Substitutions in a nanobody against a Vibrio DUF4178 domain-containing protein

The target is a DUF4178 domain-containing protein from Vibrio, possibly a single domain of it.

Target sequence: MKIISPIITSNTRKTEFLILKELKLRTYSGWEKAFLVCDTDCKRVECYLASDFNTEFSFKKDSTIVVQEHCLSIKHEDCQKWFHTKSNGMYSFITELWIFIEGGFLSGVLYRSVEDDESYVRDSGDFTASFTKK

Starting nanobody (both chains are numbered sequentially, without an antibody scheme): QVQLQESGGGLVQPGGSLRLSCAASGTTVSSSFMGWYRQAPGKERELVASILNERIIYYAESVEGRFTISRDNVKNTLYLQMNSLKPEDTAMYYCRDFFSGSWGQGTQVTVSS

A model of the two together, with the target as the first chain:
């Protein structure tokens, strides 16, 4: 089935993206609202803190794209499992990605709770310090 | 489960105005990515307007300046204010929640003298 989606453009890099999802990004302030985006081929995934997103992107005027496959359709059964050391919750590792925050990029991890299917992002160092591979 | 119900369509003369409503349940309109599509007979469905937040709003060139997308967080409702309507605006109008992929059933807008 064909799905027509608007295109957003990074104001500073002029690259084109699609909005995939709103989710929570772990920062020093705790959990903050963020947006997950991908390039128009849905091969490169990036996460933007919501305040940075609002200044870095605009919809491309009169431009849409037909989307046939969604890059976030990866199922839990196809993912490496990690558990959160403090809570013992089980999570699926989805992908590494770049996090844009305060004008710069950090290496991060997108992961999803097996229990409630919620998606989260945090920097890669924090992920490896807080989770244990199963 | 997300449910979307459009209303506010009807017959109007050229130059007239209508306001479409999309009442949502199972999602919070203020924290979702929402839009309006339209489909005229024999034509492909096209995106008319979408809203992520008050700063990130899209309009198709054919409606920019005449249509305004907005939302009411208390009523959990998405709106499309349509002014200066033209015969070429005649179509079935659909509400969509992009994050869930859900569609409404549509509301007919007919602009004719």
């Amino acid at each position: 089935m064909k799905i027509i989606s608007p295109i957003i453009t990074s104001n500073t890099r002029k690259t084109e993206f699609l909005i995939l999802k709103e989710l929570k990004l772990r920062t020093y302030s705790g959990w903050e609202k963020a947006f997950l985006v991908c390039d128009t081929d849905c091969k490169r995934v990036e996460c933007y803190l919501a305040s940075d997103f609002n200044t870095e992107f605009s919809f491309k005027k009169d431009s849409t794209i037909v989307v046939q496959e969604h890059c976030l359709s990866i199922k839990h059964e196809d993912c490496q499992k990690w558990f959160h050391t403090k809570s013992n919750g089980m999570y699926s590792f989805i992908t590494e990605l770049w996090i844009f925050i305060e004008g710069g990029f950090l290496s991060g991890v997108l992961y999803r709770s097996v229990e409630d299917d919620e998606s989260y992002v945090r920097d890669s160092g924090d992920f490896t310090a807080s989770f244990t591979k199963k | 489960q997300v449910q979307l119900q459009e209303s506010g369509g009807g017959l109007v003369q050229p130059g007239g105005s209508l306001r479409l409503s999309c009442a949502a349940s199972g999602t919070t309109v203020s924290s979702s990515f929402m839009g309006w599509y339209r489909q005229a007979p024999g034509k492909e469905r096209e995106l008319v307007a979408s809203i992520l937040n008050e700063r990130i709003i899209y309009y198709a060139e054919s409606v920019e300046g005449r249509f305004t997308i907005s939302r009411d967080n208390v009523k959990n409702t998405l709106y499309l204010q349509m002014n200066s309507l033209k015969p070429e605006d005649t179509a079935m109008y659909y509400c969509r929640d992009f994050f869930s992929g859900s569609w409404g059933q549509g509301t007919q807008v007919t602009v004719s003298s």

All structures and statements about binding here are predictions, and none has been tested by experiment.

The first variant combines F33Y in CDR1 with F99W and G101L in CDR3, and predicted affinity increases. Y33 keeps target P6 and I19 but lets go of F59. The larger W99 trades target I19 and E22 for L36, S73, I74 and L110, keeps L20 and K21, and makes a backbone hydrogen bond to S73. L101 reaches target E69 and S73, where glycine had no steady contact. More buried hydrophobic surface is a likely explanation, though no one substitution can be credited. This variant becomes the parent.

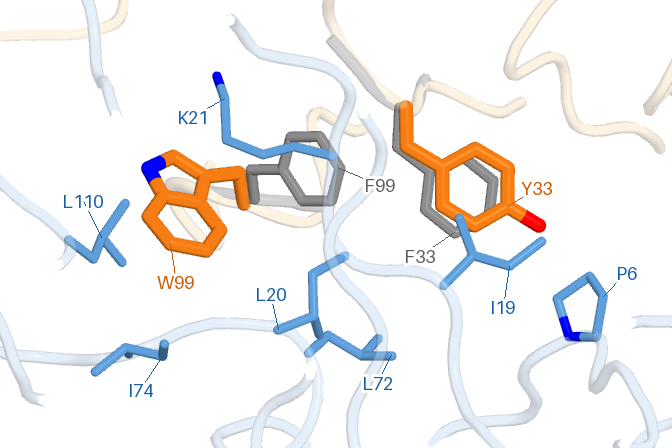
F99W and F33Y near target P6, I19, L20 and I74, with old side chains in gray overlaid on the new pose, new ones in orange and target residues in blue. Here and below, any dashes link polar atoms that lie close in one sampled model; the description keeps to bonds found in a majority of the models.

S50N in CDR2 with F98Y in CDR3 is expected to reduce affinity sharply. In the parent, S50 grazes target P6 and F98 rests on L72. The variant has no reliable pose, so whether the added bulk or polarity is responsible remains open.

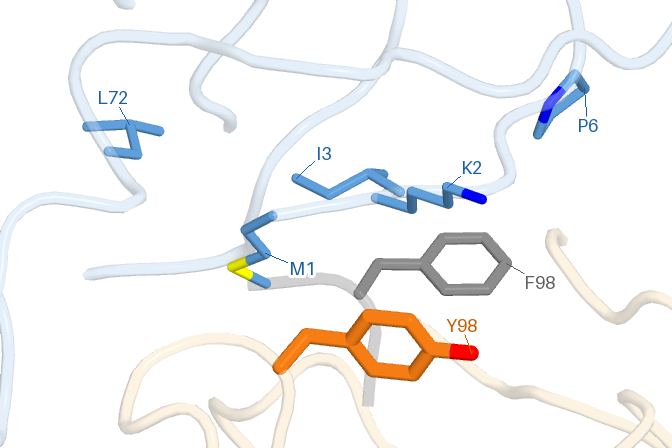
F98Y with target I3, P6 and L72.

With Y33W and the CDR2 substitution Y58T, predicted affinity is much lower, and the complex cannot be modelled with confidence. Y58 normally covers target P6, F59, K61 and T64, a span threonine is probably too short for. Tryptophan may also crowd target P6 and I19.

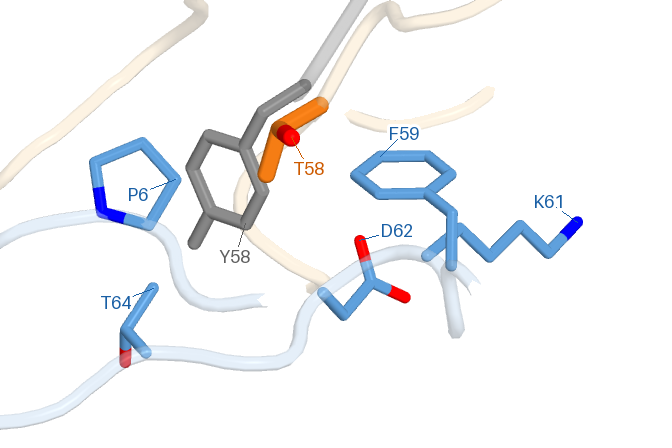
Y58T with target P6, F59, K61 and T64.

S30N, R96P and W99Q together are predicted to weaken binding greatly, again with no dependable pose. S30 in CDR1 only brushes target E22, but the CDR3 changes remove more: the arginine that packs on target I3 and forms a salt bridge with E69, and the indole lying against L20, L36, I74 and L110. Proline could also distort the loop.

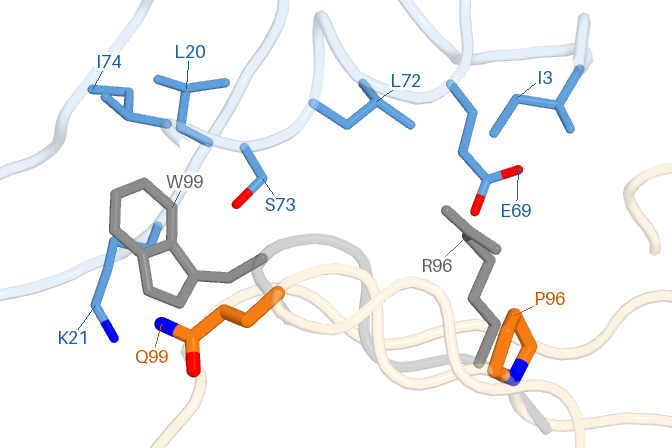
W99Q and R96P laid onto the parent's pose, near target I3, L20, E69 and I74.

Predicted affinity decreases with R55T and I57R in CDR2 plus F98W. Binder position 55 loses a marginal contact with target N54, position 57 still just grazes F59, and W98 sits on L72 as phenylalanine did. Elsewhere, binder L52 leaves target F53 and W99 stops packing on S73. The substitutions thus add no contact to offset these losses.

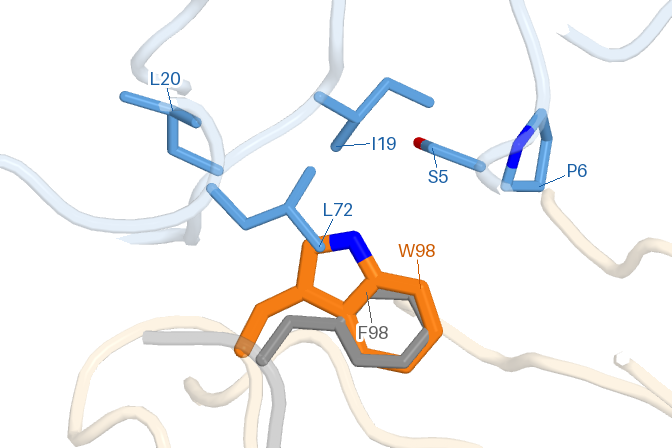
F98W with target S5, P6 and L72.

For R96G with F98H, predicted affinity is lower. Glycine gives up the packing on target I3 and the salt bridge with E69, while H98 shifts from L72 to I3 and S5. Binder E64 also loses its salt bridge with target K61. Some contacts form elsewhere, but they apparently do not compensate.

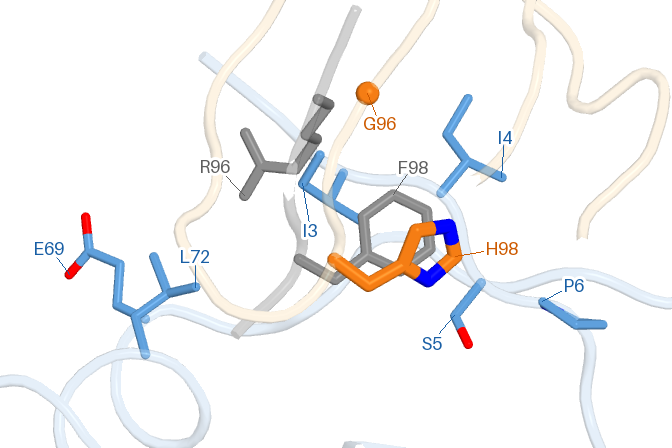
F98H and R96G with target I3, S5, E69 and L72.

Pairing Y58L with R96G is predicted to weaken binding severely, and no credible pose emerges. R96G retained a pose alongside F98H, which suggests that removing the ring over target P6, F59 and T64 adds to the damage.

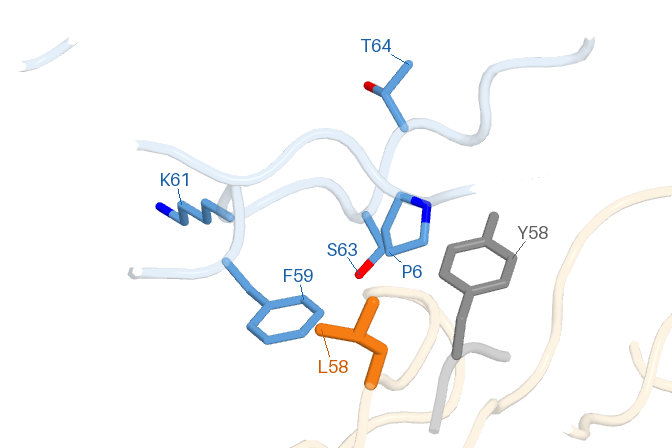
Y58L with target P6, F59, K61 and T64.

The combination of S31N, L52G and F98W brings a large decrease in predicted affinity and leaves the binding mode uncertain. In the parent, S31 of CDR1 touches target E22, and L52 of CDR2 packs against the hydrophobic I19, F35 and F53. Stripping away that leucine is a plausible cause, though it is not isolated.

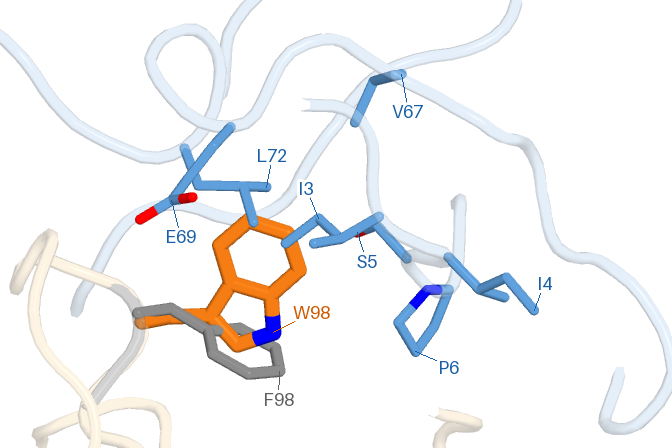
F98W laid onto the parent's pose, near target S5, P6 and L72.

Y33F with Y58D is expected to reduce affinity greatly, and the model settles on no trustworthy pose. The starting design accommodated F33, so suspicion falls more on aspartate, which puts a short, charged group where a ring covered target P6 and F59.

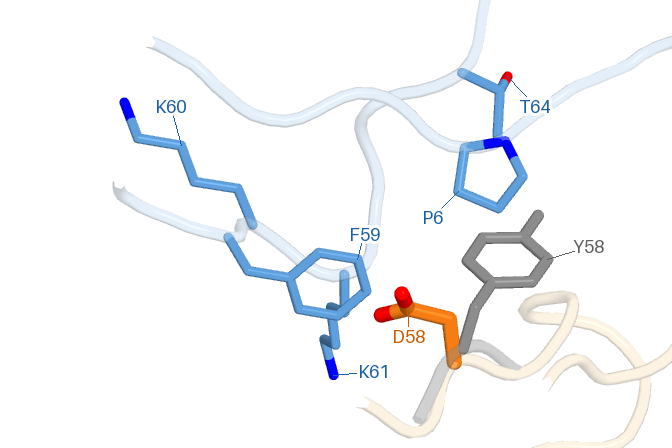
Y58D laid onto the parent's pose, near target P6, F59, K61 and T64.

Predicted affinity falls steeply with Y33L and R55L. L33 holds target P6 but no longer reaches I19, and L55 has no steady partner. Binder T28 also loses its hydrogen bond to target E118. Leucine may be unable to span P6 and I19 as an aromatic ring does.

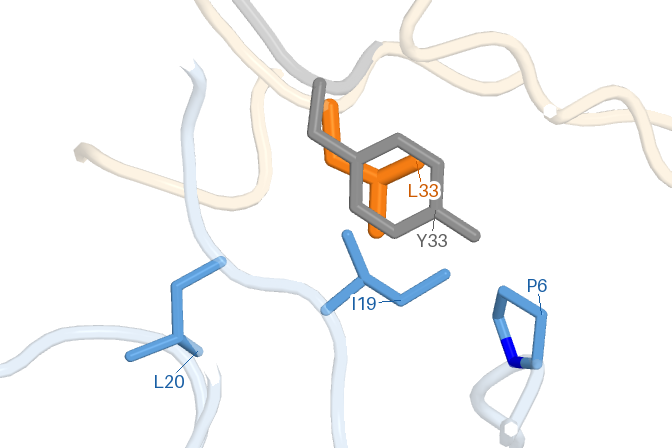
Y33L with target P6, I19 and L20.

Y33F with I57L also gives much lower predicted affinity, without a reliable pose. The contacts do not explain this well, since I57 hardly meets target F59 and F33 packed on P6 and I19 at the start. The tyrosine hydroxyl may matter in this parent, or position 57 may shape CDR2.

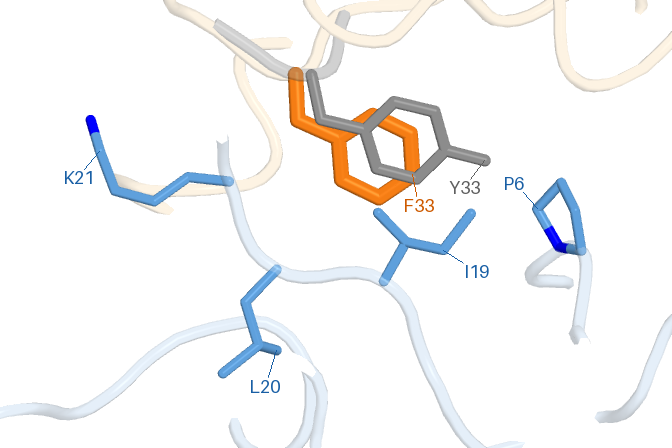
Y33F laid onto the parent's pose, near target P6, I19 and L20.

S31T, Y58L and R96Q are predicted to weaken binding considerably. T31 gains a backbone hydrogen bond with target E22, but L58 loses T64, and the neutral Q96 loses the E69 salt bridge and scarcely reaches I3. Binder L52 also slips off target I19 and F53, so packing thins in both CDR2 and CDR3.

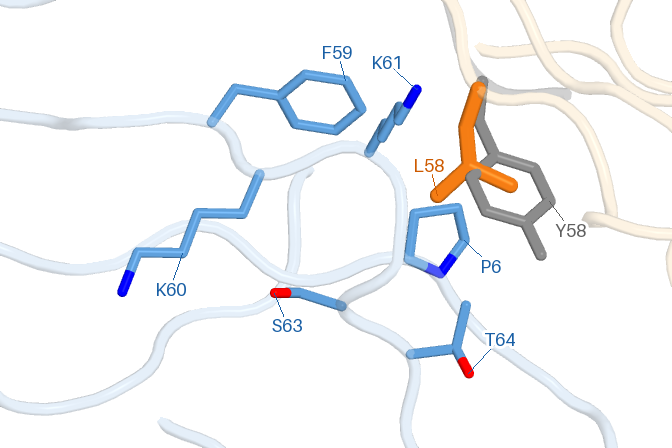
Y58L with target P6, F59, K61 and T64.

With S31D and F98W, predicted affinity increases. W98 moves from target L72 to pack on S5 and P6 and hydrogen bond to S5, as an indole can and a phenyl ring cannot. D31 gains a backbone hydrogen bond with target E22, although its charge lies close to the acidic E22 and E118. Framework W103 picks up a hydrogen bond to target E69, while W99 loses S73. F98W appeared in two earlier variants that fared worse, so any benefit seems to depend on the accompanying substitutions. This is the new parent.

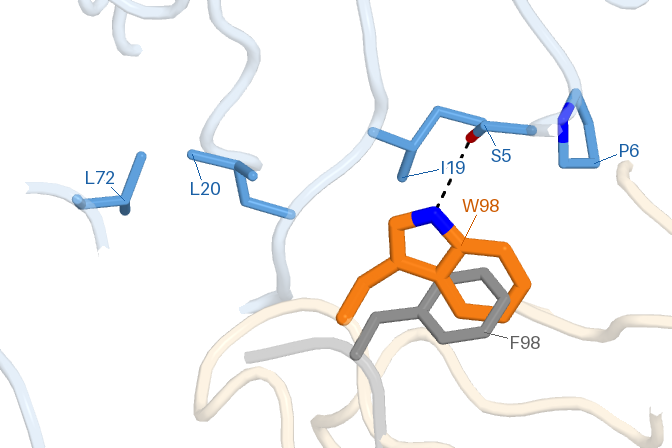
F98W with target S5, P6 and L72.

I56F in CDR2, with W99F and L101E, is expected to reduce affinity. F56 leaves target I19 and spreads toward I8, F57 and S58, and E101 hydrogen bonds to H70. However, F99 abandons target L36, I94 and L110 for I19, E22 and F35, and D31 loses its backbone bond with E22. The smaller ring at 99 probably fills its hydrophobic site less well.

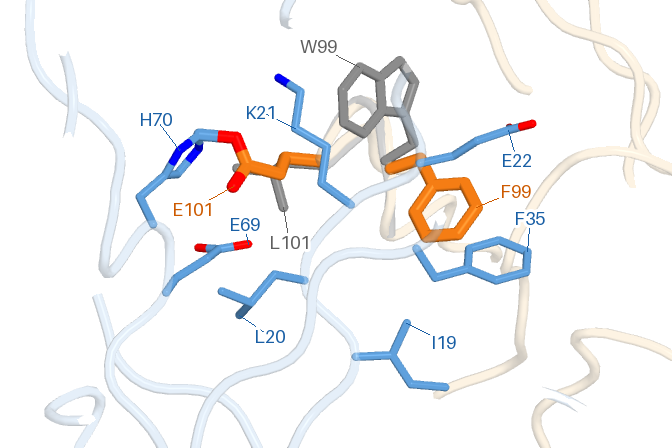
W99F and L101E, with the parent overlaid on the new pose, near target I19, L20, F35 and H70.

Predicted affinity is higher with D31S and the CDR2 substitution Y59F. The restored serine keeps both the packing and the backbone hydrogen bond with target E22, without placing a negative charge beside E22 and E118. Relief of that repulsion is the likely reason, since binder position 59 has no steady contact before or after, but an indirect effect of F59 is possible. Both substitutions carry forward into the parent.

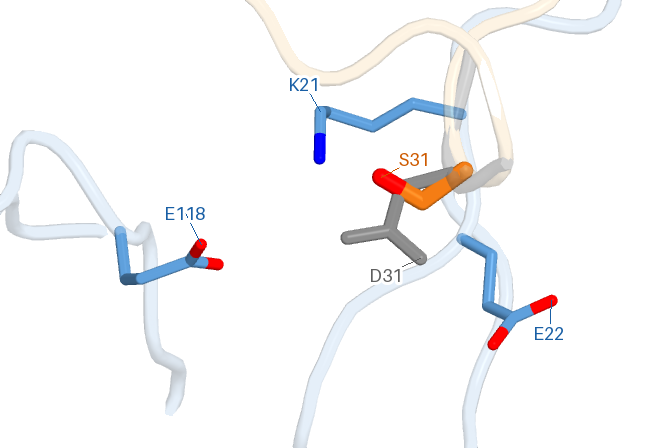
D31S with target K21, E22 and E118.

In CDR2, L52M, N53S and I56M cause a large decrease in predicted affinity. M52 trades target K21 for F53 and F59, S53 loses a faint contact with F35, and M56 leaves I19 for I8, F57 and S58. Meanwhile binder S31 detaches from target E22, and Y33 from P6. The longer methionines may gain their contacts by pulling CDR1 out of place.

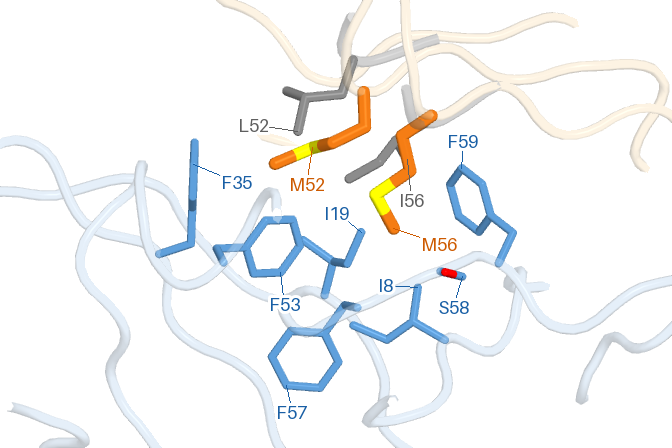
L52M and I56M, with the parent overlaid on the new pose, near target I8, I19, F35, F53 and F59.

Y33K with Y58R is expected to reduce affinity drastically and yields no convincing pose. In the parent, Y33 packs on target P6, I19 and L20 and shares a backbone hydrogen bond with L20, while Y58 covers P6 and T64. Flexible, charged chains are probably poor replacements for rings on this largely nonpolar surface.

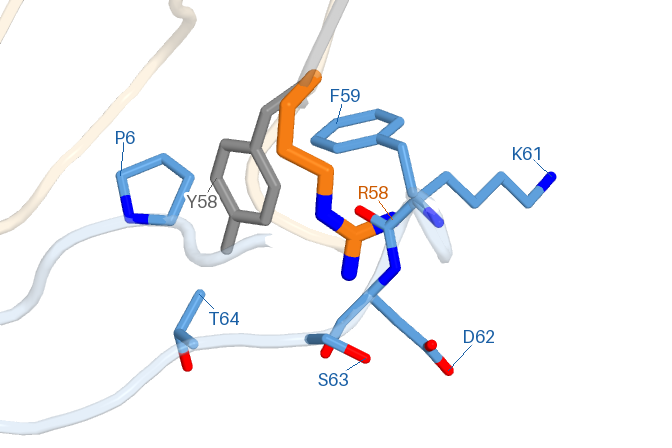
Y58R laid onto the parent's pose, near target P6, F59, K61 and T64.

The best design overall carries F33Y, Y59F, F98W, F99W and G101L. Its predicted affinity is much higher than that of the starting nanobody, and its modelled interface is moderately confident.

Final sequence: QVQLQESGGGLVQPGGSLRLSCAASGTTVSSSYMGWYRQAPGKERELVASILNERIIYFAESVEGRFTISRDNVKNTLYLQMNSLKPEDTAMYYCRDWWSLSWGQGTQVTVSS

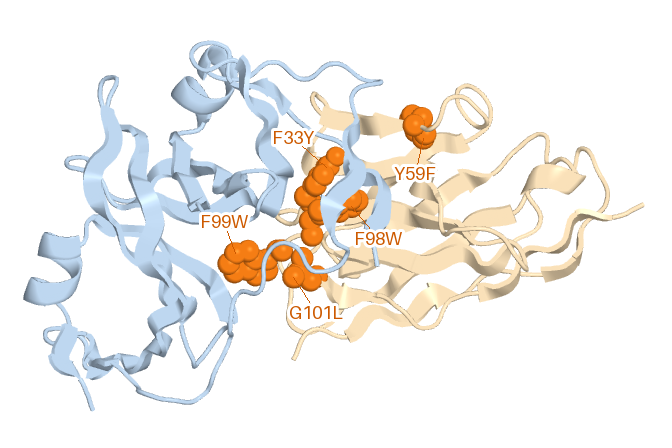
The whole final complex, with the target in pale blue, the binder in pale orange and side chains that differ from the start as orange spheres.

The predictions favor aromatic cover around target P6 and the strand from I19 to K21. On the binder, that means tyrosine at 33 and 58, tryptophan at 98 where it can hydrogen bond to target S5, and tryptophan at 99 against target L20, L36, I74 and L110. They also favor the branched L52 and I56 on target I19, F35, F53 and F59, a small neutral residue at 31 beside target E22, and R96 against target I3. Binder L101 rests on target L72 and S73, and the framework contributes L47 on target P6 and polar links from Y37 to the I4 backbone, E64 to K61 and W103 to E69.

The changes to avoid, on these predictions, are replacing either tyrosine, shrinking W99, removing R96, disturbing the L52 and I56 pair, and adding negative charge near target E22 and E118. Because every variant changed several positions, these preferences are inferred from combinations and are not established for any single residue.